Designing a minibinder for an ASCH domain protein

The target is an ASCH domain-containing protein from Candidatus Yanofskybacteria.

Target sequence: MANKTLILRFCSRDRKNFLEVKRGEKWVETRAAIERYAQIKKGDKLIFVCGRERLSKVVKRVAIHKSIQALFKKYKIKDVMPWVKTLTEVRNAYHSYSGYDAKIKKLGLIAWELK

Starting binder: PPPPPAAGGSSAEIRRRLARYQRILAEVKEEIAIKEKNLKGASGLDAEDLRGEIEDLRLEERMYEAKIAAL

In silico complex, binder last:
């Protein structure tokens, strides 16, 4: 079985979040668990891109959480969104993506632990 | 005579895999459409970011089309 690779691009204005991944501060990446993301398993590779910079991380662990609340029973906010301080800010970040509330309710949040 | 397929499992597995790849491909195409719409109103670095995202998604699209063709 060949390991899969998924490219995740940051907007240039979000470069500090890219650097947080690079430095290992953001060591958990999350998405609504649509099939494109749910098919990524332990050992698969995520390539993070910001502008001309690329960074490779291997998925160490995968879990689907039923809700934002369930996710943050396992992880600290800083593990997922290091520059966000409150759960209200976290919810606002997820709600800013079109359709994410419905997708999270239906499918949950996938969490990828990075190494 | 050619050997029979496994008792429904091989056929059923192929259909499940096809459905999964088709769902992923639809998700990729939807994202491309959103990014292309946003690109029409974008300039500078935002446009460059969107072009890069679209290029990445097109590569992913081609990969899943190839996976489907290989079933």
């Amino acid at each position: 079985m060949a390991n899969k690779t998924l490219i995740l691009r940051f907007c240039s204005r979000d470069r500090k979040n890219f650097l947080e991944v690079k430095r290992g501060e953001k060591w958990v990446e999350t998405r609504a668990a649509i099939e494109r993301y749910a098919q990524i398993k332990k050992g698969d590779k995520l390539i993070f891109v910001c502008g001309r910079e690329r960074l490779s991380k291997v998925v160490k662990r995968v879990a689907i959480h039923k809700s934002i609340q369930a996710l943050f029973k396992k992880y600290k906010i800083k593990d997922v969104m290091p520059w966000v301080k409150t759960l209200t800010e976290v919810r606002n970040a997820y709600h800013s993506y079109s359709g994410y509330d419905a997708k999270i309710k239906k499918l949950g949040l996938i969490a990828w632990e990075l190494k | 005579p050619p050997p029979p397929p496994a008792a429904g499992g091989s056929s059923a597995e192929i259909r499940r895999r096809l459905a999964r790849y088709q769902r992923i491909l639809a998700e990729v195409k939807e994202e491309i459409a959103i990014k292309e719409k946003n690109l029409k109103g974008a300039s500078g670095l935002d446009a460059e970011d969107l072009r890069g995202e679209i290029e990445d998604l097109r590569l992913e699209e081609r990969m899943y089309e190839a996976k489907i063709a290989a079933l």

All structures here, and all verdicts on whether a change helps, harms or leaves binding alone, come from computation rather than measurement.

Step 1. What does K37S, in the binder's first helix, do to the starting design? Prediction: the substitution is computed to be neutral. Neither lysine nor serine makes a lasting contact with the target, so the interface apparently has little use for this side chain. The starting design remains the best design so far.

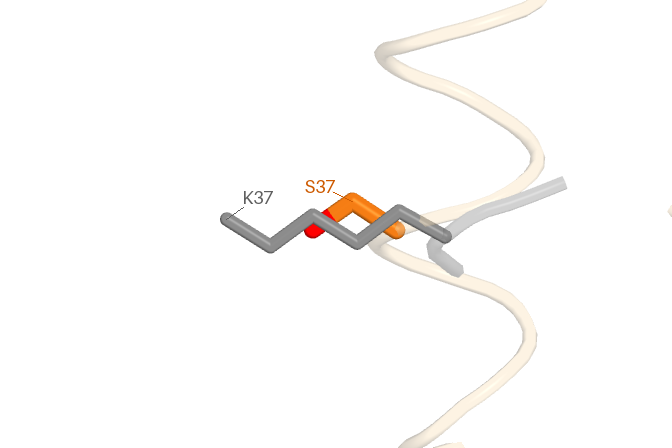
Close-up of K37S, with the old side chain gray and the new one orange; target residues, blue in these close-ups, are too distant to be drawn here. Only one of the repeated predictions is pictured each time, with dashes for its possible hydrogen bonds; a bond that most other predictions lack is treated as absent in the text.

Step 2. How does the binder fare with E27I, also in the first helix? Prediction: it is expected to be a much weaker binder. E27 lies against the target's I34 and E35 and hydrogen bonds to the backbone of target E35 and R36. An isoleucine side chain cannot form such bonds, which may be why the variant has no reliable placement on the target. E27 stays.

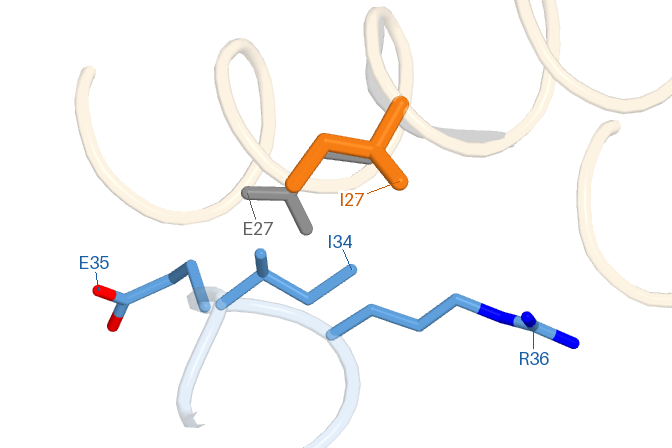
E27I laid onto the earlier design's pose, with target I34, E35 and R36.

Step 3. What if the same position takes histidine, in E27H? Prediction: the change is computed to be strongly unfavorable. H27 only grazes target I34, and the backbone hydrogen bonds are gone. The binder also shifts, so its R20 leaves target E35 and its Y64 loses a hydrogen bond to target Q39. Polarity alone seems insufficient here, and the substitution is dropped.

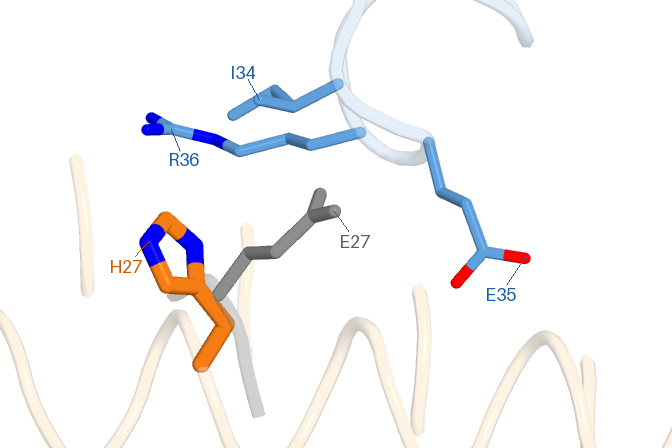
E27H beside target I34, E35 and R36.

Step 4. What follows from E27G, which removes the side chain altogether? Prediction: a much weaker binder is expected. No bound arrangement can be modelled with confidence. Glycine offers nothing in place of the glutamate's packing and hydrogen bonds, and it may also loosen the helix. The starting design stands.

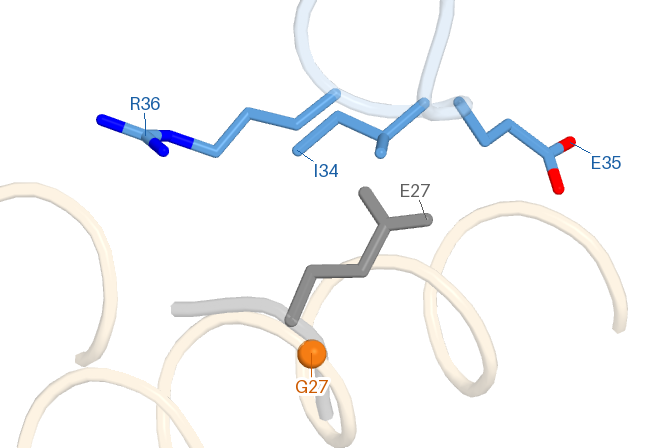
E27G with target I34, E35 and R36.

Step 5. How does an aromatic side chain do there, in E27Y? Prediction: this is computed to be unfavorable, though less so than the preceding substitutions at this position. Y27 rests against target I34 and R36 but makes no hydrogen bonds to the backbone. Its broad ring probably recovers part of what glutamate provides, but not enough for it to be kept.

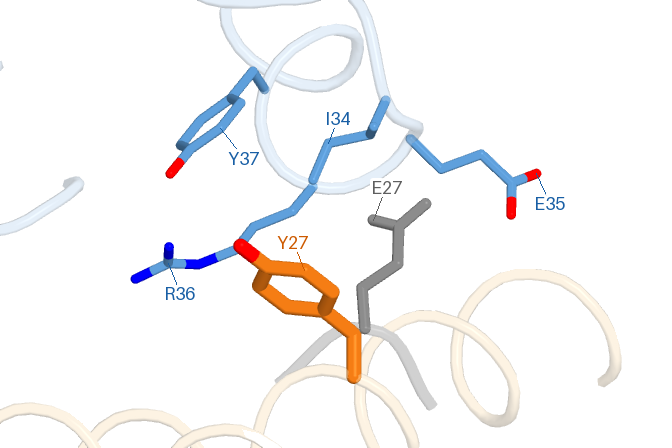
E27Y near target I34, E35, R36 and Y37.

Step 6. What is the effect of V28A, one position along the first helix? Prediction: the variant is expected to be a weaker binder. Valine and alanine both just brush target R36, and the binder's E31 gains a salt bridge to that arginine. These contacts do not account for the loss, though valine's extra nonpolar bulk may support the binder's own structure. V28 is retained.

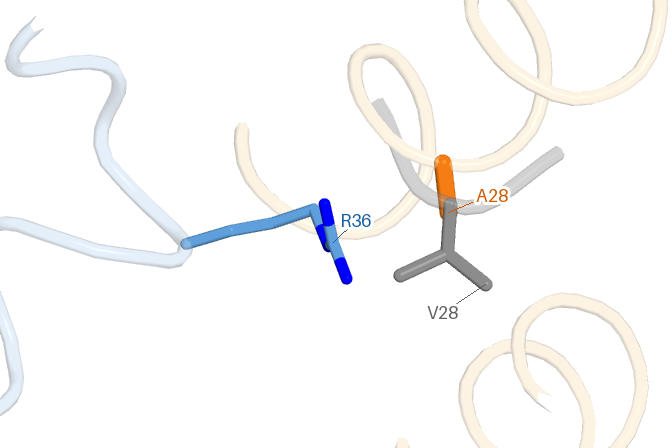
V28A next to target R36.

Step 7. In the second helix, what does D49E do? Prediction: the substitution is computed to be unfavorable. D49 sits against C11 and S12 in a target loop, hydrogen bonding to both the backbone and the side chain of S12. E49 keeps those bonds and the C11 contact, but fits less closely against S12. The difference is small and may not explain the result; perhaps the longer side chain makes the same bonds less comfortably. Aspartate stays.

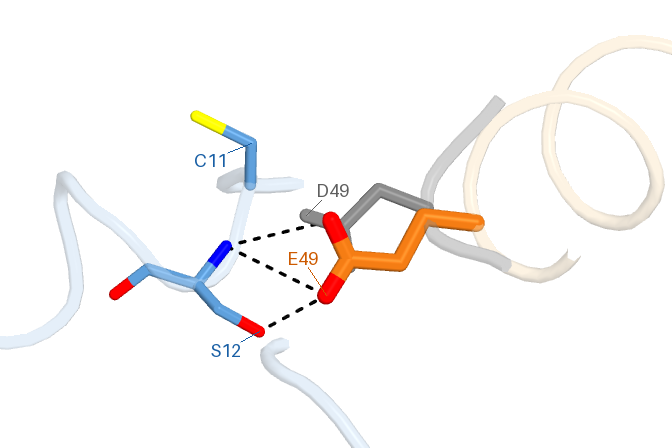
D49E with target C11 and S12.

Step 8. What happens with a small polar residue at position 27, in E27S? Prediction: a large loss in binding is computed. S27 has no persistent contact with the target, and the binder's R20 comes away from target E35. Serine can form hydrogen bonds, but it is probably too short to reach the backbone that glutamate holds. The change is set aside.

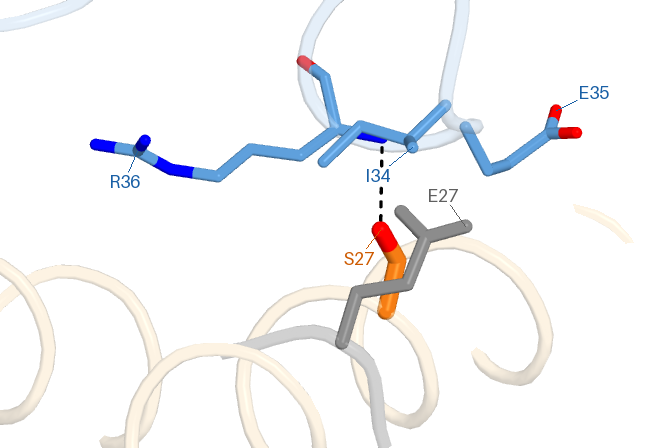
E27S alongside target I34, E35 and R36.

Step 9. How does V28D, which introduces a negative charge, compare with the starting design? Prediction: it is expected to be a much weaker binder. Where valine only skims target R36, D28 forms a salt bridge with it, so the contacts alone would suggest a gain. Aspartate lacks valine's nonpolar surface, suits helices poorly and may repel the binder's nearby E27 and E31, any of which could outweigh the new pairing. V28 remains.

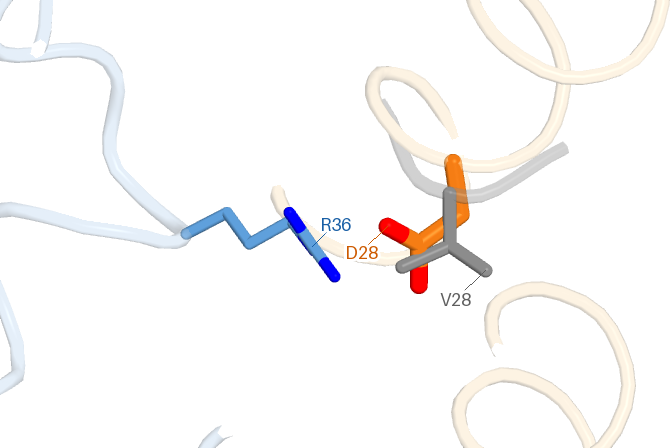
V28D beside target R36.

Step 10. What comes of E53S, in the second helix? Prediction: the change is computed to be favorable. E53 lies against R9, on a target strand, without forming a salt bridge, whereas S53 makes only slight contact with it. Less contact does not in itself explain a gain. One possibility is that the glutamate crowds R9 without paying its way through a charge pair. The E53S variant becomes the best design so far.

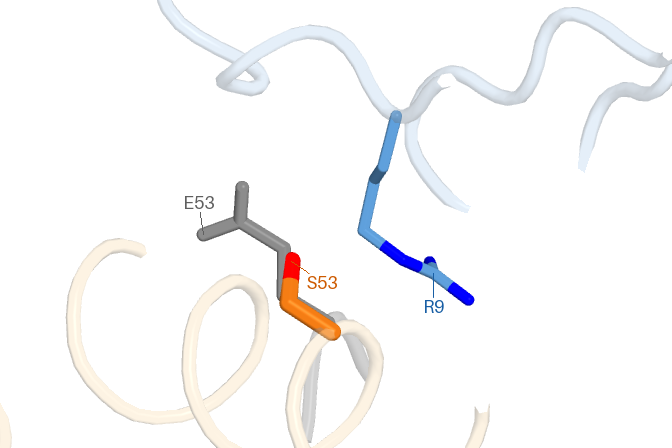
E53S with target R9.

Step 11. Starting from that design, what does E27S/S53A do? Prediction: the pair is expected to give a weaker binder. S27 again makes no lasting target contact, while A53 grazes target R9 much as serine does. Elsewhere, the binder's E31 gains a salt bridge to target R36 and its G52 backbone hydrogen bonds to R9, but binder R23 and Y64 lose their contacts with target E35 and Q39. Step 8 makes E27S the likely cause, although the effect of S53A is not isolated. Neither is carried forward.

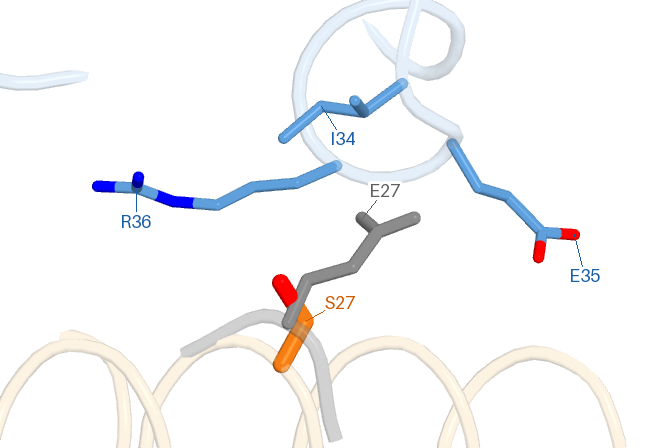
The E27S substitution of this pair, with target I34, E35 and R36.

Step 12. What if a glutamate in each helix has its charge reversed, in E27R/E60R? Prediction: the combination is computed to be highly unfavorable, and the binder's position on the target becomes uncertain. E60 normally rests against target R36 and forms a salt bridge with it, while E27 holds that residue's backbone. Arginines at these sites would give up those bonds and could repel R36, though their separate effects are unknown. The E53S design stands.

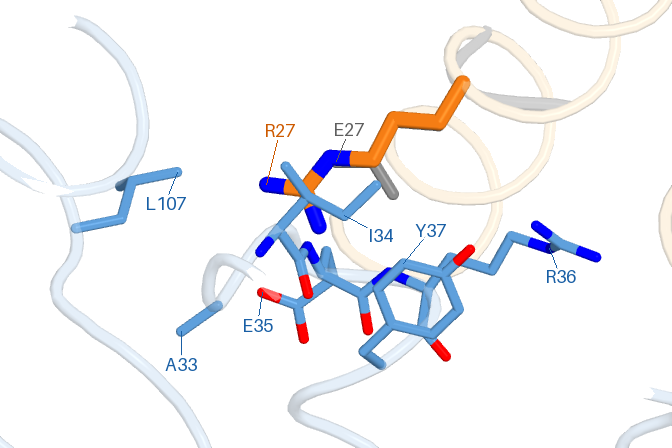
E27R laid onto the earlier design's pose, with target A33, I34, E35, R36, Y37 and L107.

Step 13. How does the design respond to R20F/D56N, again one substitution in each helix? Prediction: a far weaker binder is expected, with no dependable model of the complex. In the best design so far, R20 lies against target E35, and D56 contacts target I7 and forms a salt bridge with R9. Each substitution removes a charge that faces an opposite charge on the target, so either or both could be responsible. Both are discarded.

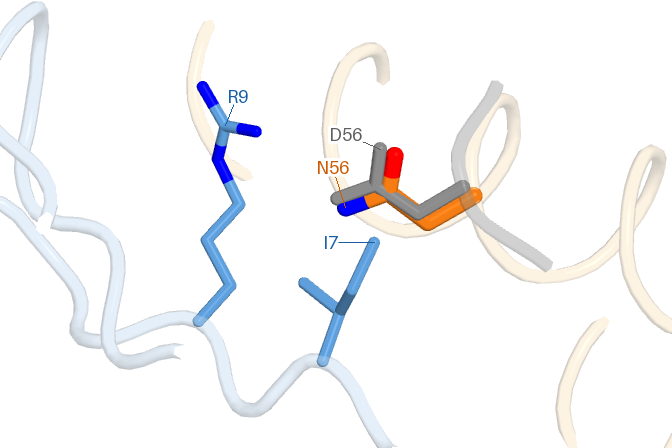
The D56N substitution of this pair, near target I7 and R9.

Step 14. What about G52L/L59P, both in the second helix? Prediction: together they are computed to be favorable. G52 hardly meets target R9, whereas L52 settles against it, plausibly covering the nonpolar stretch of the arginine side chain. Position 59 has no regular target contact as either leucine or proline, and proline usually disturbs a helix, so its role is unclear. The binder's E31 also gains a salt bridge to target R36, though that appears in the unfavorable steps 6 and 11 too. Neither substitution can be credited alone, and both join E53S in the best design so far.

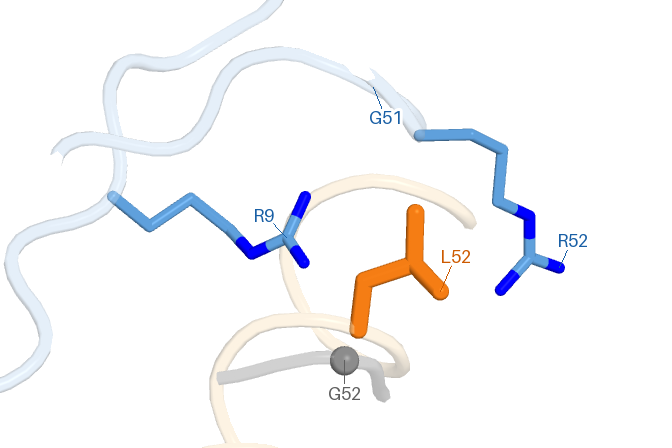
The G52L substitution of this pair, with target R9, G51 and R52.

Step 15. What does L45I, near the start of the second helix, do to this design? Prediction: binding is expected to be essentially unchanged. L45 has no consistent contact with the target, while I45 leans against target S12. Touching a small polar residue with a nonpolar side chain seems to add little, and L45 is kept.

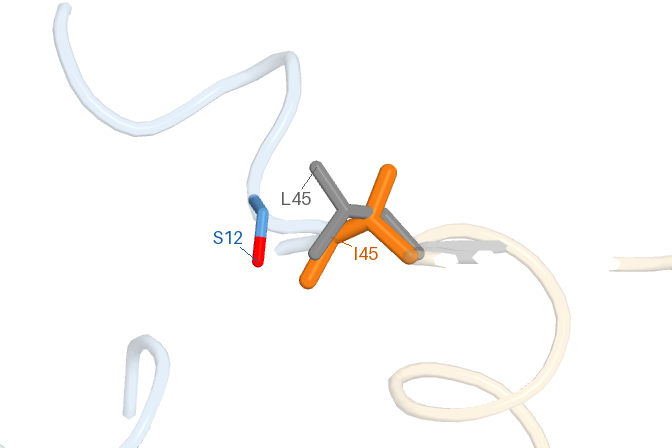
L45I next to target S12.

Step 16. How does V28T, which keeps the side chain's branched shape, turn out? Prediction: it is computed to be unfavorable. Threonine brushes target R36 just as valine does, so the contacts offer no explanation. Alanine, aspartate and threonine all have less nonpolar surface than valine, which suggests that this property matters at position 28. Valine stays.

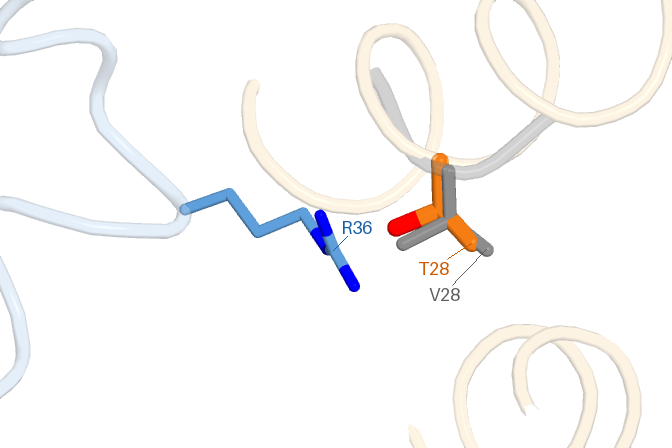
V28T with target R36.

Step 17. What is the result of D49L/E60Y, at two sites along the second helix? Prediction: the variant is expected to be a much weaker binder, and it cannot be placed on the target with any certainty. Leucine cannot reproduce the hydrogen bonds from D49 to target S12, and tyrosine cannot replace the salt bridge from E60 to target R36. Either loss could matter, and neither substitution is adopted.

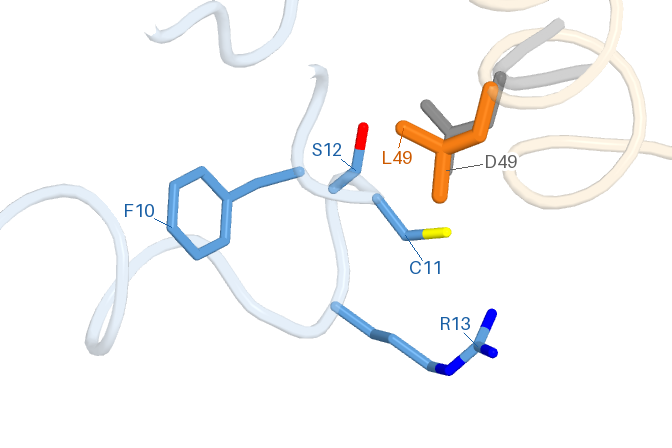
D49L laid onto the earlier design's pose, with target F10, C11, S12 and R13.

Step 18. What does D49E do now that E53S/G52L/L59P is in place? Prediction: it is computed to be strongly unfavorable, more so than in step 7. This time E49 keeps the contacts with target C11 and S12 as well as the hydrogen bonds, so no lost contact explains the drop. The two results suggest that aspartate's shorter length suits this loop. D49 is retained.

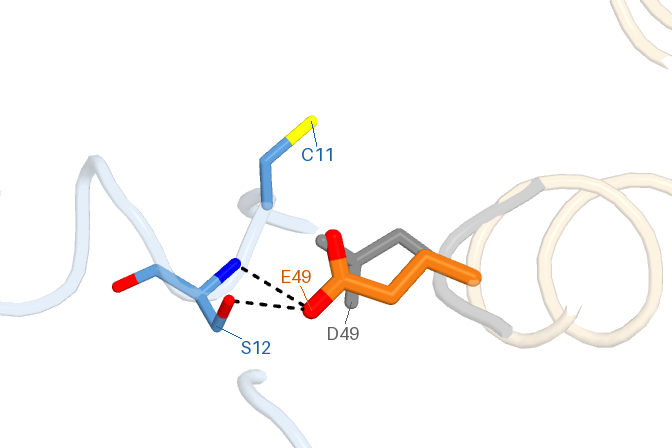
D49E in the later design, with target C11 and S12.

The best design overall comes from step 14 and carries G52L/E53S/L59P. It is expected to be a much stronger binder than the starting design, and its interface is modelled with confidence.

Final binder: PPPPPAAGGSSAEIRRRLARYQRILAEVKEEIAIKEKNLKGASGLDAEDLRLSIEDLRPEERMYEAKIAAL

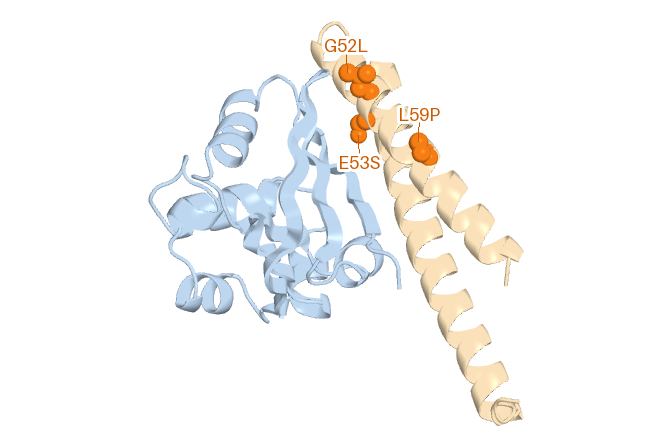
The whole final complex, with the target pale blue, the binder pale orange and the side chains that differ from the start shown as orange spheres.

Against this target, the predictions favor acidic side chains of the appropriate length at a few positions. The clearest is the binder's E27, which lies against target I34, E35 and R36 and hydrogen bonds to the backbone of the last two. Every replacement tried there is computed to be unfavorable. At binder position 49, aspartate is preferred to glutamate for holding the target's C11 and S12 loop.

Charge pairs surround these sites: binder D46 with target R13, D56 with R9, E31 and E60 with R36, and R23 with E35. Binder R20 also meets target E35, I24 nestles against E35, R36 and Q39, and Y64 hydrogen bonds to Q39. These contacts appear worth preserving, although R20, D56 and E60 are changed only in pairs and the others are not varied.

Near target R9, the predictions favor a small serine at binder position 53, and leucine at 52 in combination with proline at 59. Position 28 does best as the nonpolar valine, while positions 37 and 45 tolerate the substitutions tried. The changes to avoid are replacing E27, lengthening D49, making position 28 smaller or more polar, and stripping away charges that face opposite charges on the target. An added salt bridge is not enough to justify a substitution, since V28D gains one and is still expected to bind far more weakly.